The target is trans-3-hydroxy-L-proline dehydratase (lhpH) from Colwellia psychrerythraea: MTKNIAQAAVKFEQWQPKIEQESYLTINSLECHTGGEPLRIITSGFPVLKGNTILAKANDCKQNYDQLRRALMFEPRGHADMYGAIITDAERDDSHFGAVFIHNEGYSSMCGHAVIALTKTAVESGVVARTGDVTQVVIDVPCGQIYAMAYSHNNVVKHVSFQCVPSFVYAKDQQVEVDGIGMVQFDIAYGGAFYAYVQASSLGLSLVPEQQEKLIAYGRKIKQAIIPQFEINHPTTAELSFLYGVIFIDDSPNQDVHSRNVCIFADGELDRSPTGSGVSGRIALHHAKQQIVLNETITIESILASSFSVRAIETVCFAGFDAVIPEVTGDAYVCGKGQWFINAEDPLKYGFLLR

The starting binder is a 124-residue nanobody: QVQLVESGGGLVQAGGSLRLSCAASRNDFDSYAMAWFRRAPGKEREFVAAISRTGGKTYYADSVKGRFTISRDHAKNTVSLQMNSLRPEDTAVYYCAIKWGWGYDSTPDQYLYWGQGTRVTVSA

Structure prediction before any mutation:
């Protein structure tokens, strides 16, 4: 028996596009967040993407359906800094499924907060059958194959750990002159995407929500200054050869954690989580600088004080780089299910952003 | 990936009937318009019929209006083409195609997934 808040509410709840209304398209989603960073998991209604690889599928979406990405990421269906994943068929025979990552400004190669949410929901929905208190989920993403472990208690996934792709330092102790800021020192590392890592205190920045506009502005300027001066080449996959974002690092006001990360990615999107691929690159930096040993876990906060834990579990050689395999641990929450209507007659059907 | 498999082609005498069927192996059936195209020897692929994603609207090439009927079955994830009063000029390989989104299109470029085709031969 459904308990309704008013008699009229019954008919509002029952509204559906009529079959004769050809103008409606319906897209369904599962709504999650990981440490405050949203993930809209698109499950049906979206076009089946072409391509033999997840990168090819992402390119198909970019070339043929980018307006639909905007419809789901922008207002009114989405919001500023919205993030999503399109479920796909696996690229590899030993993977359970694939995912294309989307956001306000485009597409990403890796998304740790998304891996955590996808792993939890894959186990809890039965996409991957439970194998006890610990269930392995294998996901194909643009940067490679991700092995994740869902840790359950009483049939609820309580946390997820995943092994990122081989992560490595690309460049250390670099500097660039940035208009309106001055000389900025940074390192570049790869943990599924390339990031520039910058000490926030050296620029008079504080990693607090009240400074989000300044952090975004600085992140944009720094990224724009680095791109023309530094060539980013992924050693095996040319399509991944780009600087994805800037990560500001600082001490945390919480003495129980190692530090704080704030990632400004794409064209000024702020990650509300500690950024899974970002902490993966960070652990590679710390290991290369001899600041941590293998299997030493550190906890890194986001701007919202949510956290991920990360460790380097082994060393590997990856295409001439001294790399580590990071393990990132976090938790996600399912916060909704969505049914989204896109009406061909709506002049605003592909969304807008006013920020 | 989406696979489309046509069936029901064959040899038939003029004035006869055939029913073509197309099954999609994987499809969000509610999101795709479905169409039949055909290609006669030495000719370009031409539009035959389409049905909207909901099944509420149908479209026909002038050359087949009144003789062909397109329909779809959402439960079976299939589209069918009933071809009556067949003529020798209907001889062609018939292709099923699907297009995501609103409406239909009479040009092949708008259709992203295609079947391998089923041959229809109409003898005098």
């Amino acid at each position: 028996m459904t308990k309704n808040i008013a008699q009229a509410a019954v008919k509002f709840e029952q509204w559906q596009p009529k079959i004769e209304q050809e103008s409606y398209l319906t897209i369904n989603s599962l709504e999650c967040h990981t440490g405050g960073e949203p993930l809209r998991i698109i499950t049906s209604g979206f076009p089946v993407l072409k391509g033999n690889t997840i990168l090819a599928k992402a390119n198909d979406c970019k070339q043929n359906y980018d307006q639909l990405r905007r419809a789901l990421m922008f207002e009114p269906r989405g919001h500023a800094d919205m993030y999503g994943a399109i479920i796909t068929d696996a690229e590899r025979d030993d993977s359970h499924f694939g995912a294309v990552f989307i956001h306000n400004e485009g597409y990403s190669s890796m998304c740790g907060h998304a891996v955590i949410a996808l792993t939890k929901t894959a186990v809890e929905s039965g996409v991957v059958a439970r194998t006890g208190d610990v269930t392995q989920v294998v996901i194909d993403v643009p940067c490679g194959q991700i092995y994740a472990m869902a840790y359950s208690h009483n049939n609820v996934v309580k946390h997820v750990s995943f092994q990122c792709v081989p992560s490595f330092v690309y460049a250390k102790d670099q500097q660039v002159e940035v208009d309106g800021i001055g000389m900025v020192q940074f390192d570049i590392a790869y943990g599924g995407a390339f990031y520039a890592y910058v000490q926030a205190s050296s620029l008079g920045l504080s990693l607090v929500p009240e400074q989000q506009e300044k952090l975004i502005a600085y992140g944009r300027k720094i990224k724009q200054a680095i791109i023309p001066q530094f060539e980013i080449n992924h050693p095996t996959t040319a399509e991944l050869s780009f600087l994805y974002g800037v990560i500001f690092i600082d001490d945390s006001p919480n003495q129980d954690v190692h530090s704080r990360n704030v990632c400004i990615f794409a064209d000024g999107e702020l990650d509300r989580s500690p950024t899974g691929s970002g902490v993966s690159g960070r652990i590679a930096l710390h290991h290369a600088k001899q600041q941590i040993v293998l299997n030493e876990t550190i906890t890194i906060e986001s701007i919202l004080a949510s956290s991920f834990s990360v460790r380097a579990i082994e060393t590997v050689c990856f295409a001439g780089f001294d790399a580590v395999i990071p393990e990132v641990t976090g938790d996600a929450y399912v916060c909704g299910k969505g049914q989204w209507f896109i009406n061909a007659e709506d002049p605003l059907k592909y969304g807008f952003l006013l920020r | 990936q989406v696979q489309l498999v046509e069936s029901g082609g064959g040899l038939v005498q003029a004035g006869g009937s055939l029913r073509l069927s197309c099954a999609a192996s994987r499809n969000d059936f509610d999101s795709y318009a479905m169409a039949w195209f055909r290609r006669a020897p030495g000719k370009e692929r031409e539009f035959v019929a389409a049905i909207s994603r909901t099944g509420g609207k149908t479209y026909y090439a002038d050359s087949v209006k009144g003789r062909f009927t397109i329909s779809r079955d959402h439960a079976k994830n299939t589209v069918s083409l009933q071809m009556n009063s067949l003529r020798p000029e209907d001889t062609a390989v018939y292709y099923c195609a699907i297009k995501w989104g609103w409406g239909y299109d009479s040009t092949p470029d708008q259709y992203l997934y295609w079947g391998q085709g089923t041959r229809v031969t109409v003898s005098a």

The site is mostly loops and strands. It includes the target's stretches from I19 to I27 and from S44 to N52, helix residues Y65 and L68, loop residue D89, and a patch near the C-terminus. Residues are numbered sequentially along each chain, not by an antibody scheme. All structures and binding effects here are computed, and none has been measured.

What happens with W100V, in the binder's CDR3? The replacement is predicted to be harmful, so the starting design remains the running best. Neither version can be placed reliably on the target, which leaves no contacts to compare. Valine may simply offer too little surface in place of tryptophan's broad ring.

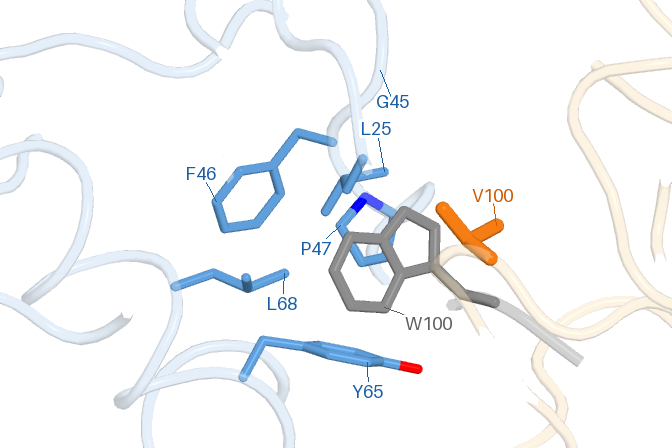
W100V near target L25, P47 and L68, with the old side chain in gray, the new one in orange and target residues in blue. Dashes in these pictures mark polar contacts in a single prediction; only those that persist from model to model count as bonds in the text.

How does S31H, in CDR1, fare? It is predicted to be neutral and is not kept. The histidine rests against target L25 and G45 and hydrogen-bonds to the backbone of T26. This variant has a defined position on the target, but that alone brings no clear advantage.

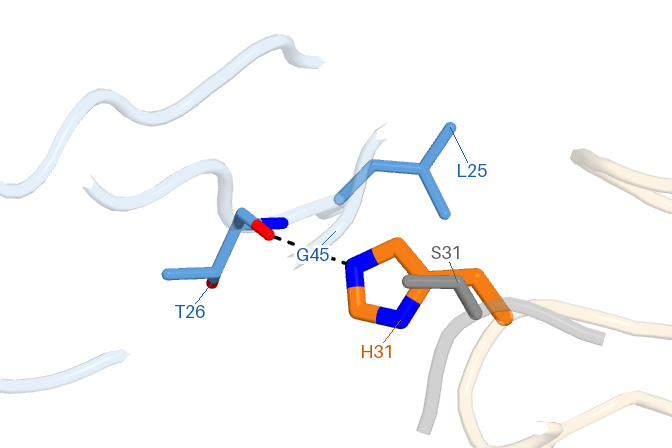
S31H beside target L25, T26 and G45.

What about glutamine there, S31Q? Predicted affinity is essentially unchanged, and serine stays. Glutamine behaves like histidine, touching target L25 and G45 and bonding to the T26 backbone.

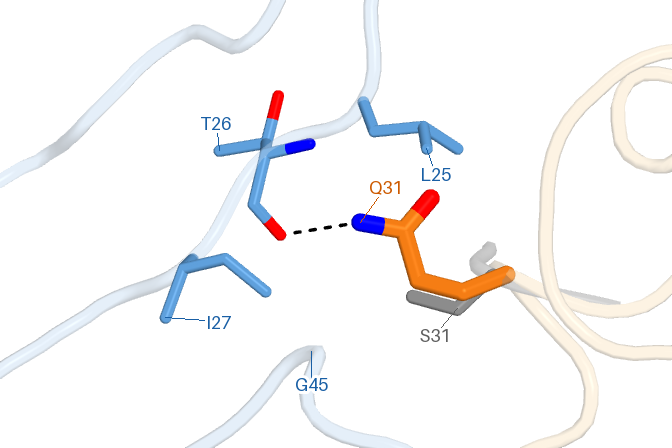
S31Q with target L25, T26, I27 and G45.

And asparagine, S31N? This replacement is predicted to be helpful, and the variant becomes the running best. N31 lies against target L25 and hydrogen-bonds to the backbones of both T26 and G45. An amide can donate and accept hydrogen bonds, and asparagine, one carbon shorter than glutamine, seems to hold it at a suitable distance to bridge the two target segments.

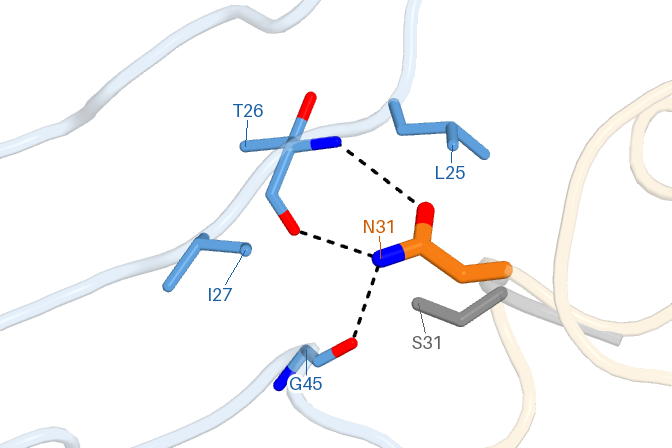
S31N among target L25, T26, I27 and G45.

What comes of pairing S52Y in CDR2 with W100N? Predicted affinity is far lower, and both are dropped. In the running best, S52 hydrogen-bonds to target E22, while W100 sits against target L25, P47 and L68 and bonds to the G45 backbone. The variant has no dependable binding position. Tyrosine may crowd E22, and asparagine may cover the hydrophobic patch poorly, but the two effects cannot be separated.

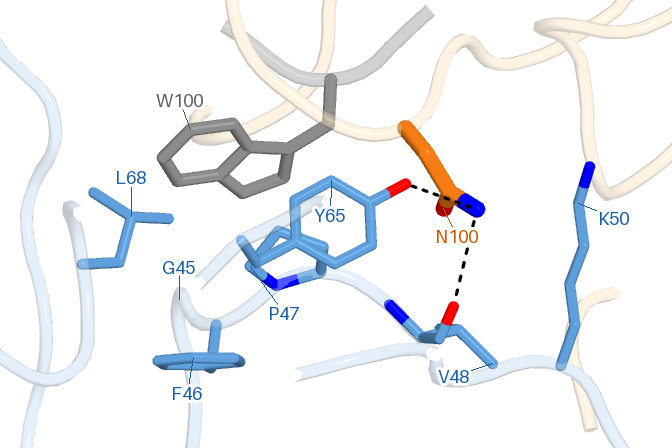
W100N with nearby target residues, including G45, F46, P47 and L68.

How do N31L and the CDR3 replacement Y113D do together? The pair is predicted to be strongly deleterious and is set aside. Leucine cannot make N31's bonds to the target backbone. Aspartate removes a tyrosine that leans on target V48 and K50 and hydrogen-bonds to the V48 backbone. The nanobody's placement becomes uncertain, and either loss could be responsible.

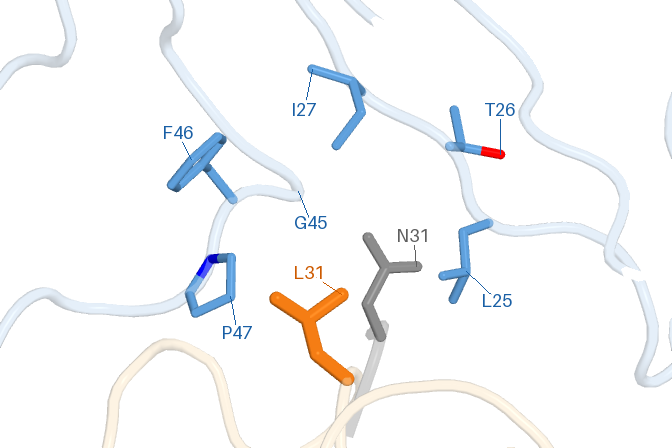
N31L beside the target segments L25 to I27 and G45 to P47.

What if T54R in CDR2 accompanies W100F? Predicted affinity is lower, so neither is carried forward. F100 touches target L25, F46, P47, Y65 and L68, but cannot donate tryptophan's hydrogen bond to G45. R54 reaches target I19 and bonds to E22 through its own backbone, where threonine uses its side chain. Other contacts shift too, including the loss of a salt bridge between binder R26 and target D89. The missing bond at position 100 is thus only one plausible cause.

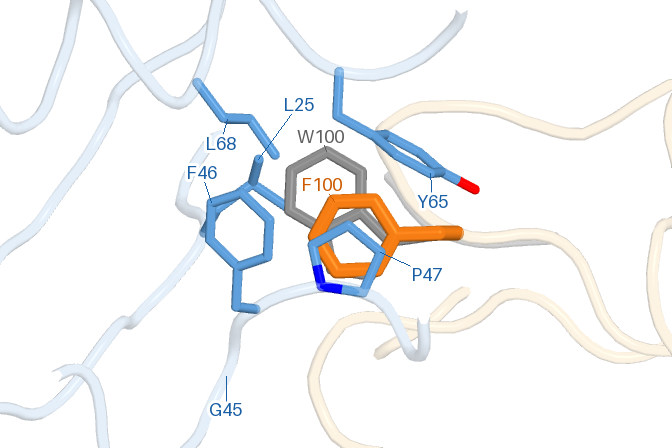
W100F with target L25, G45, F46, P47, Y65 and L68.

What about W100Y with L112D, both in CDR3? This pair is predicted to be highly beneficial and gives the new running best. Y100 keeps tryptophan's contacts, including the bond to the target's G45 backbone, and adds F46. D112 retains a backbone hydrogen bond to target K50 but gives up leucine's packing there. Elsewhere, binder R26 meets target V48, and binder R53 bonds to the E22 backbone. Tyrosine's ring and hydroxyl appear well matched to the patch, and aspartate may suit the nearby lysine, although no salt bridge appears. Neither replacement can take the credit alone.

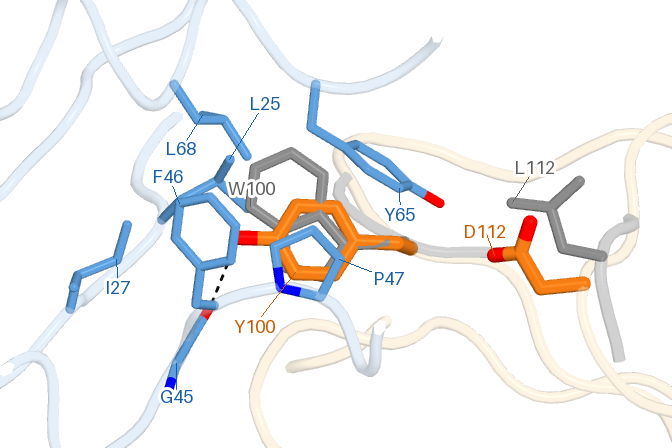
W100Y and L112D, with target residues including L25, G45, F46, P47 and L68.

How does Y100D compare? It is predicted to be very harmful, and tyrosine stays. The ring that covers target L25, F46, P47 and L68 is gone, and no reliable arrangement of the complex emerges. A short, charged side chain is probably costly to bury against such a nonpolar surface.

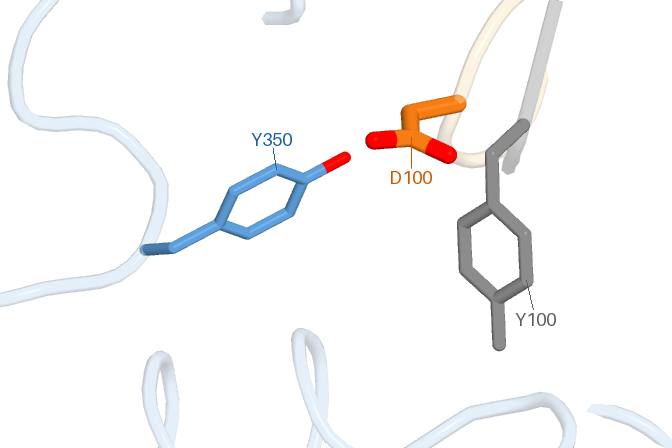
Y100D with target Y350, the old binder laid onto the new pose.

Does N27H, in CDR1, make a difference? It is predicted to be harmless but no help, and is not adopted. N27 has no lasting contact with the target, whereas histidine touches V48 and D89 and hydrogen-bonds to D89. Binder D28 also gains contacts. However, binder R26 loses both V48 and its salt bridge to D89, and R53 trades its bond to target E22 for contact with L25. The gains and losses may cancel.

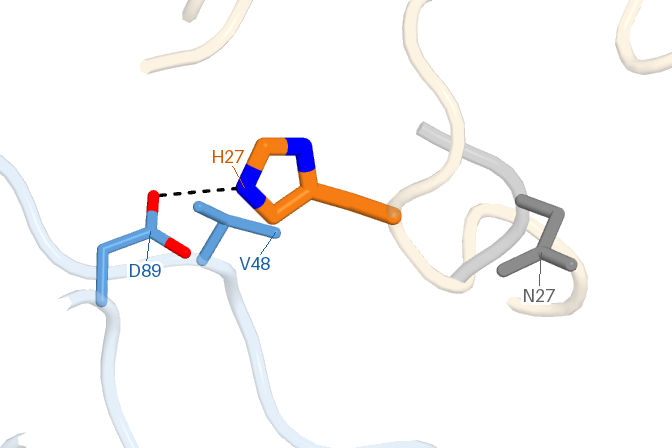
N27H near target V48 and D89, with the old binder superimposed on the new pose.

What does R53S do in CDR2? Predicted affinity is lower, so arginine is retained. R53 lies along target Y24 and hydrogen-bonds to the backbones of E22 and Y24, while serine only grazes Y24. The neighbouring S52 and T54 also lose their bonds to target E22. Despite some new packing elsewhere, this suggests that arginine helps hold the whole loop in place.

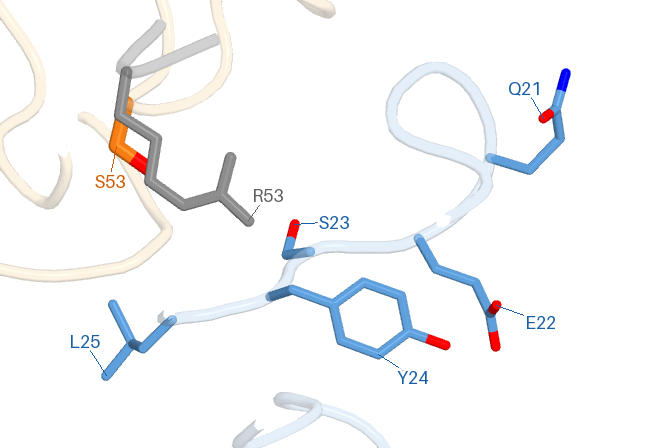
R53S alongside target residues Q21 to L25.

How about tyrosine at position 27, N27Y? Predicted affinity is higher, and this variant takes over as the running best. Like histidine, tyrosine contacts target V48 and D89 and hydrogen-bonds to D89. Binder R26 again lets go of V48, but this time its salt bridge survives, as does R53's bond to target E22. The advantage may lie in adding contacts with less disturbance to existing ones.

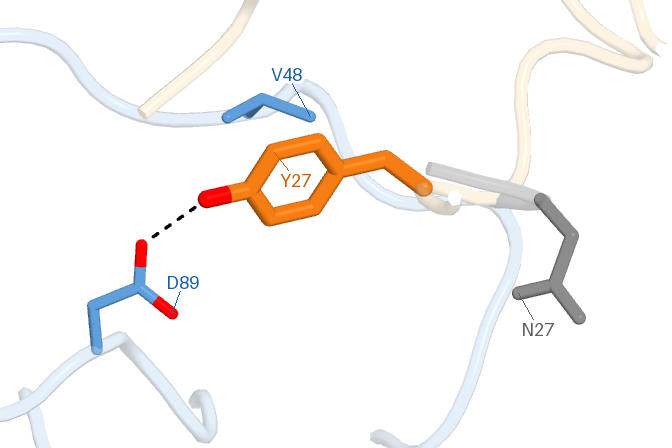
N27Y with target V48 and D89.

What does N31L do on its own? It is predicted to be severely deleterious, and asparagine stays. Leucine touches target G45, but the packing against L25 and the bonds to the T26 and G45 backbones disappear. Binder Y27 also loses its hold on target V48 and D89, and new contacts from T54 and D112 evidently do not compensate. The amide probably anchors this part of CDR1.

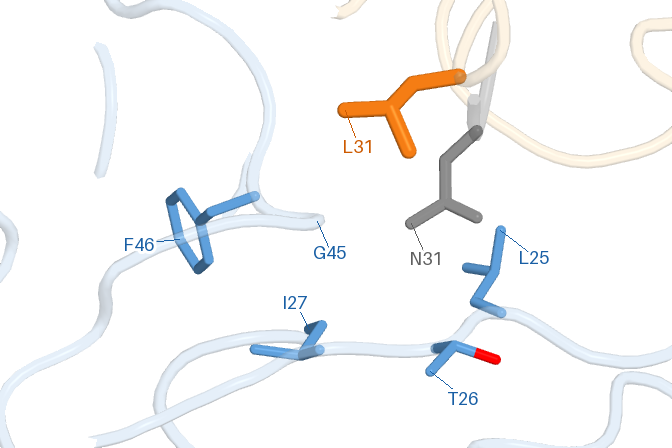
N31L with target L25, T26, I27, G45 and F46.

What is the effect of F29L in CDR1 combined with D112F? The pair is predicted to be harmful and is not kept. F29 only brushes target V48, and leucine makes no persistent contact. F112 preserves the backbone bond to target K50, while binder Y27 loses its packing against D89. These small changes do not clearly explain the result or show which replacement matters.

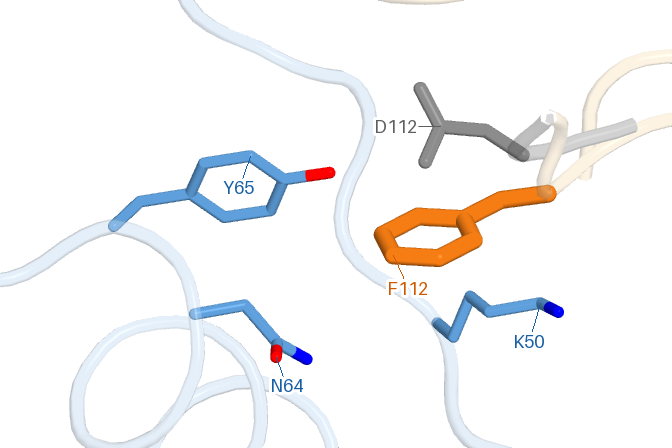
D112F near target K50, N64 and Y65.

The best design overall carries N27Y, S31N, W100Y and L112D: QVQLVESGGGLVQAGGSLRLSCAASRYDFDNYAMAWFRRAPGKEREFVAAISRTGGKTYYADSVKGRFTISRDHAKNTVSLQMNSLRPEDTAVYYCAIKYGWGYDSTPDQYDYWGQGTRVTVSA

Its predicted affinity is far higher than that of the starting design, and its interface is modelled with confidence.

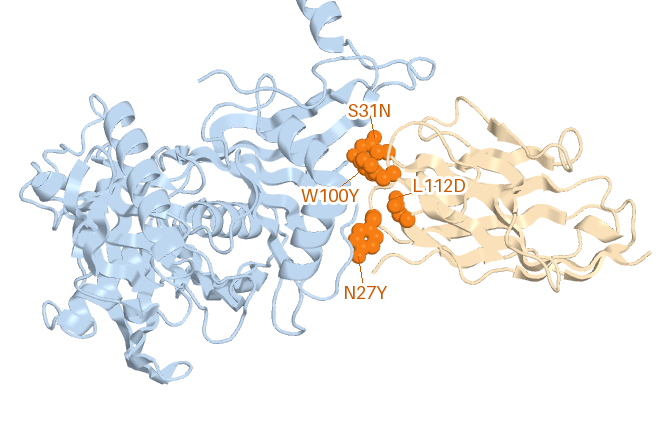
The final complex, with the target in pale blue, the binder in pale orange and side chains that differ from the start as orange spheres.

For this target, the predictions favor side chains that cover nonpolar surface while hydrogen-bonding to exposed backbone. At binder position 31, that means asparagine, bridging target T26 and G45. At position 100, it means an aromatic ring with a hydrogen-bond donor, and the best design has tyrosine there, together with D112. Tyrosine is also preferred at 27, where it reaches target V48 and D89, and arginine at 53, where it engages the E22 and Y24 backbones.

Around these positions, binder S52, T54 and G56 hydrogen-bond to target E22, and Y32 and Y113 bond to the target's V48 backbone. Binder W102, which no variant alters, spans target S23, L25 and the C-terminal patch.

The predictions argue against leucine at 31, valine or aspartate at 100, and serine at 53. They also suggest judging each new contact by what it costs its neighbours, particularly their hydrogen bonds and salt bridges.